Fitting a helical minibinder to a YceI-like protein

A glycine at the end of a short helix marks this target's site. With no side chain to cover it, it leaves the backbone open to a binder's close approach. The target is a lipid/polyisoprenoid-binding YceI-like domain-containing protein from leotiomyceta, possibly a single domain of it.

Target sequence: MSGFPTLEPALTAQITFDPPVIIGNVNSGSQLSIALINSGTLKSEPDFSPAVDAKVEFGTDHFNLTQDLKYCTIDVKAALKNVDGATISYAYKGHIEVTPELGLILGESPSAKTTDFGHVFTHVTFETGAHHLKSLETGRFVGASRFVIEGGNGPVIEMKISKIVKG

Starting binder, 75 residues: GEYPDLFLRLYELRTELYELETKIKNGKASGKDLEEYPEVKEEYEEVLEEFEELVEEEEEEEEGDDDDKKKKRKR

Computed backbone of the complex, before any changes:
Amino acid sequence: MSGFPTLEPALTAQITFDPPVIIGNVNSGSQLSIALINSGTLKSEPDFSPAVDAKVEFGTDHFNLTQDLKYCTIDVKAALKNVDGATISYAYKGHIEVTPELGLILGESPSAKTTDFGHVFTHVTFETGAHHLKSLETGRFVGASRFVIEGGNGPVIEMKISKIVKG
Amino acid sequence: GEYPDLFLRLYELRTELYELETKIKNGKASGKDLEEYPEVKEEYEEVLEEFEELVEEEEEEEEGDDDDKKKKRKR
Repeated sequence: MSGFPTLEPALTAQITFDPPVIIGNVNSGSQLSIALINSGTLKSEPDFSPAVDAKVEFGTDHFNLTQDLKYCTIDVKAALKNVDGATISYAYKGHIEVTPELGLILGESPSAKTTDFGHVFTHVTFETGAHHLKSLETGRFVGASRFVIEGGNGPVIEMKISKIVKG
Repeated sequence: GEYPDLFLRLYELRTELYELETKIKNGKASGKDLEEYPEVKEEYEEVLEEFEELVEEEEEEEEGDDDDKKKKRKR
């Protein structure tokens, strides 16, 4: 037993954003922009407990290109409603590696394609007043994301969320 | 290279273009907005093309393929 933890597949999120409001060059980054979540879902993996099937009610992303232009930081906070009416606070922070593929997506190039996983990683937190979902608060979660491009629609951010568990 | 600067410029232009297009679509564009729109659109298209060519050049270098039909952008 090495003491290194392992990851249990937990939930998948799919999120779209409205076009952002540009804040511009700020002390924390070369271009801060803020967008509202347009739509989103959060669903537990089949073997994960507790079961979650939720939609975004409201949320924002603070998207900030770092001063060295090598990364975008993301800071998302959202309120979700589960199918049974329970509410969940879903928040994550992370980095997106600035790549040519990201540039095609953000520039809305016709050549933009679905990206591979491996360039976006997050730490994820949940809070909820619902008793049957409380284990989401005590778990420790990380995410990996990609941008999904499907004909004619804007990009969908897909996050695979894993629970950190004993190795 | 200029890839990170081109990325920033492309992102700025796309966002600015979106704002102008939304105003025009909703019938809320000012006379100044209408004067700026073709200029912003032209710059966006030029920067996007330059960015796309830079991406293609990187792919060609990895594959060793020298497929270049746009002589103005070969540099």

All structures and changes in binding described here are computed predictions, not laboratory measurements.

The glycine is target G107, approached by binder L10 and R14 from helix 1 and Y44 from helix 2. Binder F7 and Y11 lie against a largely hydrophobic surface around target L106, while binder F51 and V55 cover target P100 and L104. Each variant is made from the best design so far, called the parent, and compared with it.

1. What happens with F7L and Y11L in helix 1, plus V55Y in helix 2? The variant comes out behind in the prediction. In the parent, F7 nestles among target L65, V98, L102, G103 and L106, and Y11 hydrogen-bonds to target S33. Leucines may fill this surface less well than rings, or tyrosine may crowd target P100 and L104, but the variant cannot be placed reliably enough to tell.

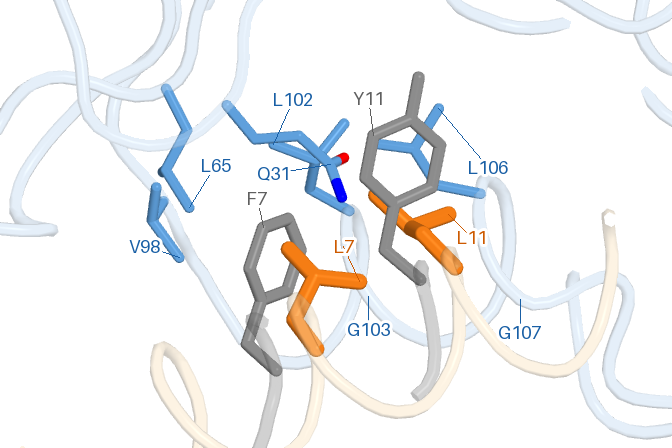
Binder changes F7L and Y11L, with old side chains gray and new ones orange, beside target residues in blue, including Q31, L65, V98 and L106. These views use one predicted model apiece and draw its polar contacts as dashes; the text goes by what most predictions agree on, which may be fewer bonds.

2. How do R14K, L48Y and E52F fare together? A much weaker binder is expected. The parent's R14 forms a salt bridge with target E108, while L48 rests against target S109 and E52 hydrogen-bonds to it. Lysine keeps the charge, but phenylalanine cannot supply that hydrogen bond. With the new pose uncertain, the cause stays open.

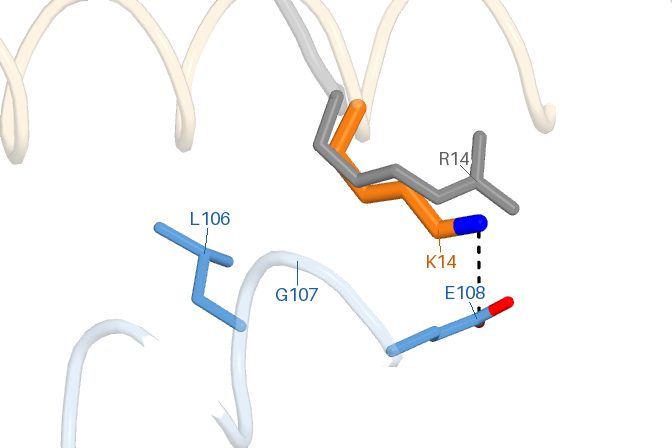
Binder change R14K near target L106, G107 and E108.

3. What about L8S, L10Y and Y44T? The prediction is about level, so the parent stays. Serine gives up most of L8's packing against target L65 and L69, and threonine loses Y44's hydrogen bond to the target G107 backbone. The new Y10 bonds to the backbone of target L106 and G107, which may compensate. The pose also shifts, moving Y11's hydrogen bonding from target S33 to Q31.

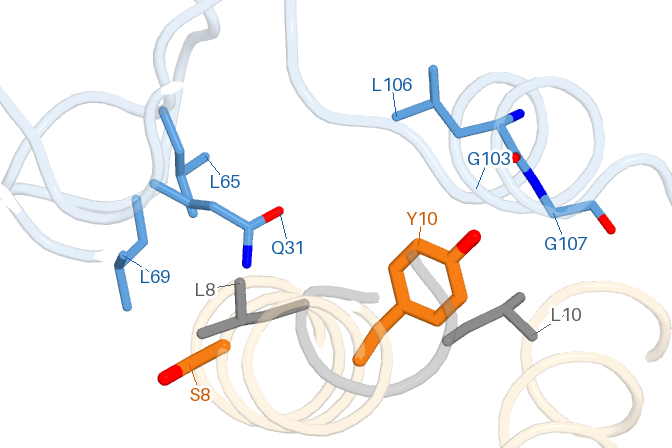
Binder changes L10Y and L8S with target L65, L69, L106 and G107.

4. What does Y11F do alone? It falls behind the parent in the prediction. The ring still lies against target Q31, F63 and L106, but the hydrogen bond to target S33 is gone. Since only a hydroxyl is removed, that bond probably contributes in this pose.

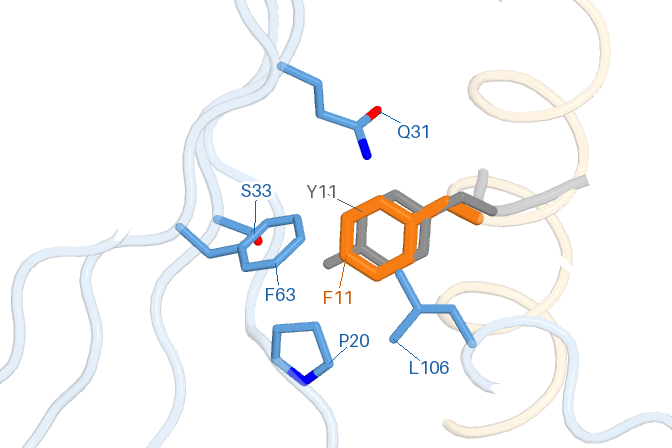
Binder change Y11F beside target Q31, S33, F63 and L106.

5. And Y11F combined with L10R and E52R? This variant is expected to bind more weakly, and it has no dependable pose. Besides removing the hydroxyl, it puts a charge where L10 meets target G107 and reverses the charge facing target S109. The share of each change is unknown.

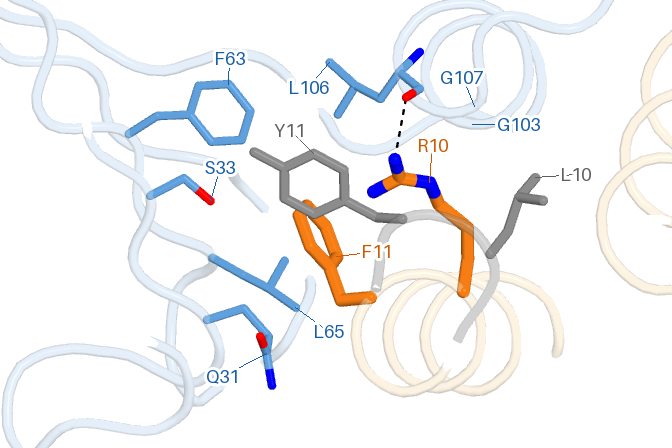
Binder changes Y11F and L10R near target S33, F63, L106 and G107.

6. What follows from D66G and D68G in the binder's tail? Predicted binding is essentially unchanged, and neither change is kept. These loop positions make no lasting contact with the target before or after, so their charge seems to matter little.

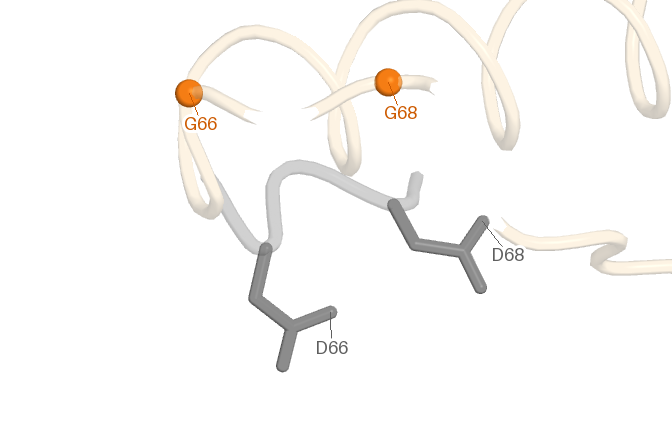
Binder changes D66G and D68G, with the old binder laid onto the new pose and no target residue close enough to draw.

7. How does helix 1 respond to R14F and T15Y? The pair comes out behind in the prediction. Phenylalanine cannot reproduce R14's salt bridge to target E108, and tyrosine is much bulkier than the threonine lying against target I22. Either could be responsible, as the modelled placement is too uncertain to interpret.

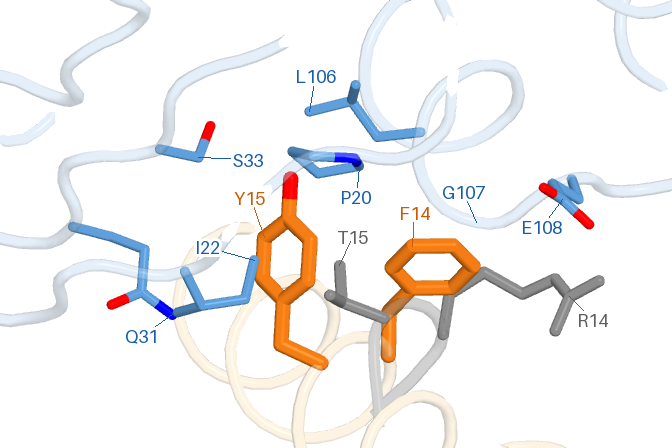
Binder changes R14F and T15Y with target P20, I22, G107 and E108.

8. Where do Y3F, E12L and V47T leave the design? It comes out ahead in the prediction and becomes the parent. Whereas Y3 meets only target P100, F3 also reaches V98 and T99. L12 packs against target Q31, which glutamate merely grazes, and position 47 stays off the interface. Better nonpolar packing along helix 1 is a plausible reason, though no single change can be credited.

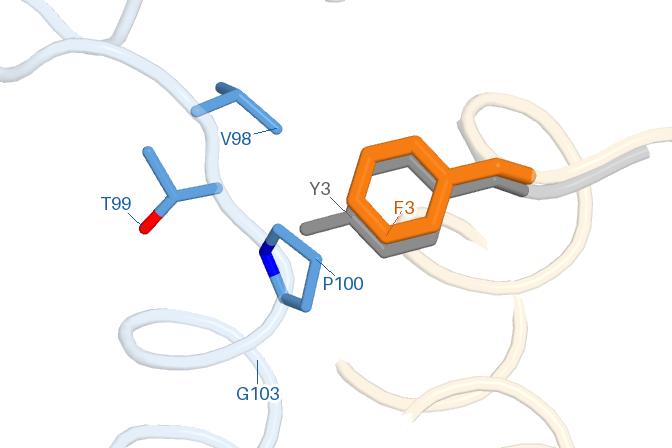
Binder change Y3F beside target V98, T99 and P100.

9. What is the effect of F7T, E52V and E58W? The variant drops far behind in the prediction. T7 retains target V98 and G103 but loses L65 and L102, and neighbouring F3 slips off target V98 and T99. V52 cannot hydrogen-bond to target S109. W58 settles against target P100, apparently too little to offset these losses.

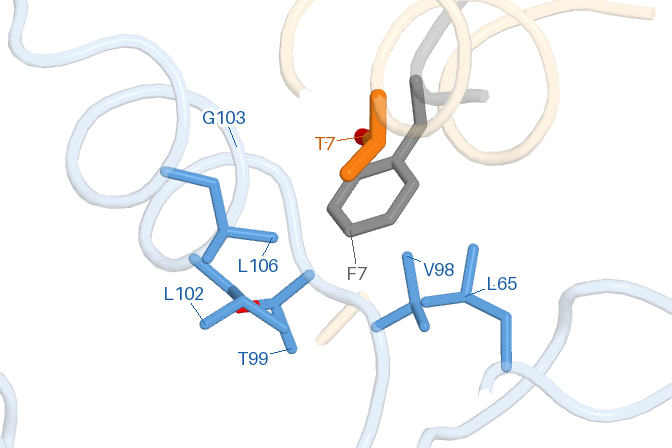
Binder change F7T among target L65, V98, L102 and G103.

10. What do F3V and T15S bring? They are expected to make a weaker binder. V3 touches target P100 but no longer V98 or T99, while S15 keeps threonine's contact with target I22. The shorter reach at position 3 is the likelier cause, although it is not isolated.

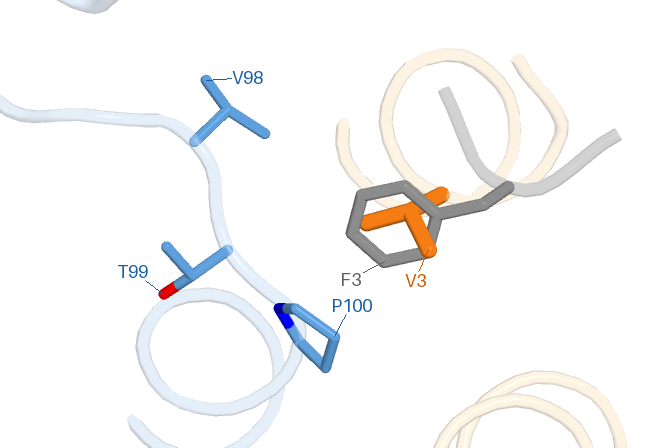
Binder change F3V beside target V98, T99 and P100.

11. How does Y44P in helix 2 compare? It comes out far behind in the prediction. The hydrogen bond to the target G107 backbone disappears, and binder F51 loses target L104. Variant 3 tolerates losing the same bond, but there Y10 offers a substitute. Here there is none, and proline, lacking a backbone NH, may also distort the helix.

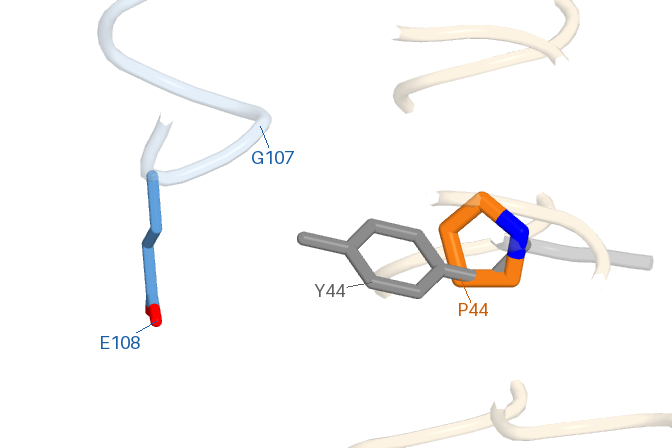
Binder change Y44P near target G107 and E108.

12. What happens with E19H in helix 1? A stronger binder is expected, and it becomes the parent. Glutamate has no stable contact here, whereas histidine hydrogen-bonds to the backbone of target P20. This probably secures the edge of the interface, outweighing the loss of binder V55's contact with target L104.

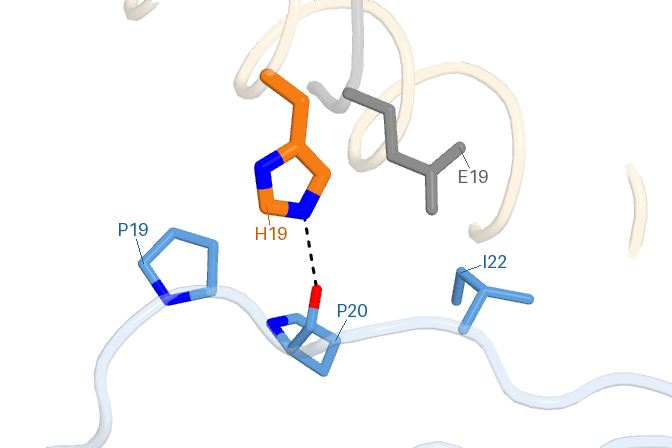
Binder change E19H with target P19, P20 and I22.

13. How do P4L and E52T fare? They trail the parent in the prediction. L4 keeps target L69 and adds V98, but T52 loses the hydrogen bond to target S109 and only brushes L104. Threonine may be too short to replace glutamate, though removing the proline could also matter.

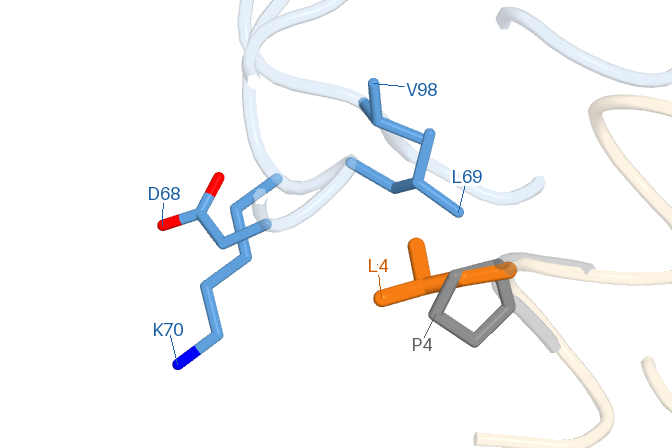
Binder change P4L near target D68, L69, K70 and V98.

14. What results from R14N with E52Y? Binding is predicted to be much weaker. Yet N14 hydrogen-bonds to target E108 and the L106 backbone, and Y52 bonds to target S109 and S111. The salt bridge to target E108 is lost, as is binder L48's packing against target S109. These losses may outweigh the gains, since exposed hydrogen bonds must compete with water.

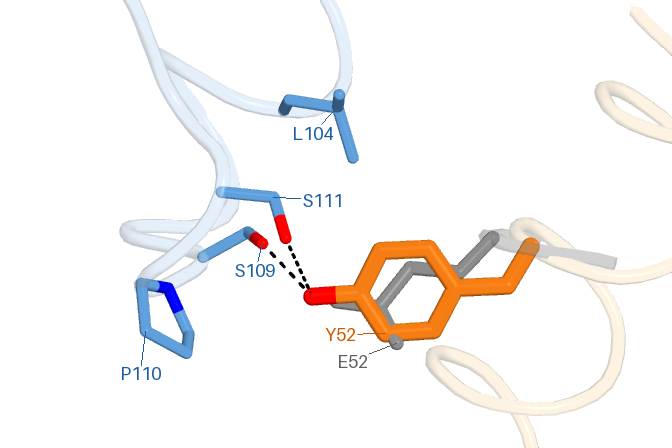
Binder change E52Y beside target L104, S109, P110 and S111.

15. What does T22I do in binder helix 1? It finishes roughly even in the prediction and is not carried forward. Neither side chain steadily engages the target, so the added hydrophobic surface presumably has no partner.

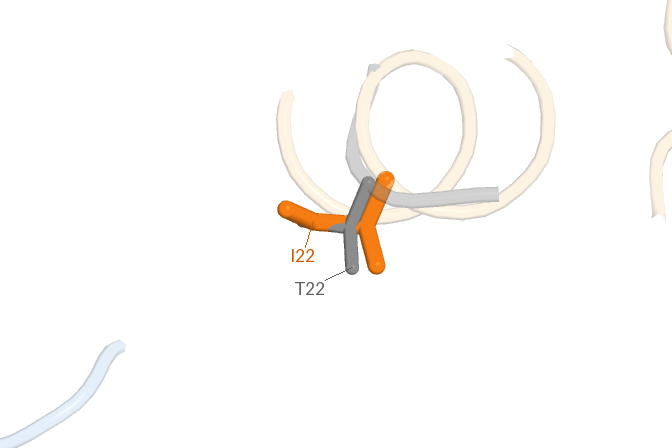
Binder change T22I, with no target residue close enough to draw.

16. What about Y18S with E53A? The variant comes out ahead in the prediction, and both changes are kept. Serine, like tyrosine, touches target P19, and position 53 makes no steady contact either way. Binder H19 now also rests against target P19, perhaps because its smaller neighbour leaves room. Alanine could also stabilise helix 2, so the credit cannot be assigned.

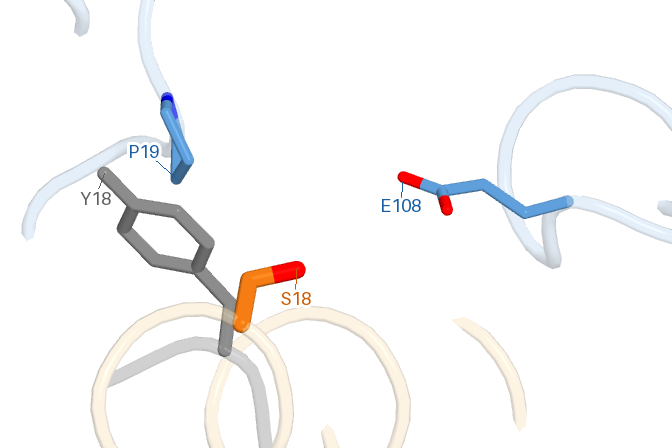
Binder change Y18S with target P19 and E108.

Variant 16 is the best design overall. It carries Y3F, E12L, Y18S, E19H, V47T and E53A, has a confidently modelled interface, and is expected to be a much stronger binder than the starting design.

Final sequence: GEFPDLFLRLYLLRTELSHLETKIKNGKASGKDLEEYPEVKEEYEETLEEFEALVEEEEEEEEGDDDDKKKKRKR

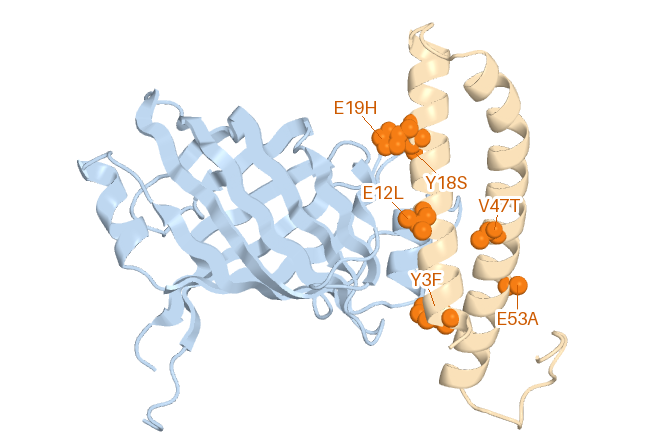
The final complex, with the target pale blue, the binder pale orange and side chains that differ from the start as orange spheres.

For this target, the predictions favor a hydrophobic binder face with well-placed polar groups around it. Phenylalanines at binder positions 3 and 7 cover the surface from target V98 to L106, supported by F51 and V55, while L12 lies against target I22 and Q31. The favored polar groups are the Y11 hydroxyl for target S33, R14 for target E108, E52 for target S109, and a tyrosine such as Y44 for the exposed backbone of target G107. At the edge, histidine at position 19 suits the target's P19–P20 loop, possibly helped by a small residue at 18.

The predictions argue most directly against removing the Y11 hydroxyl or putting proline at 44. Small side chains at 3 or 7 and replacements of R14 or E52 also come out behind, though always alongside other changes. Changes confined to positions away from the interface make little predicted difference.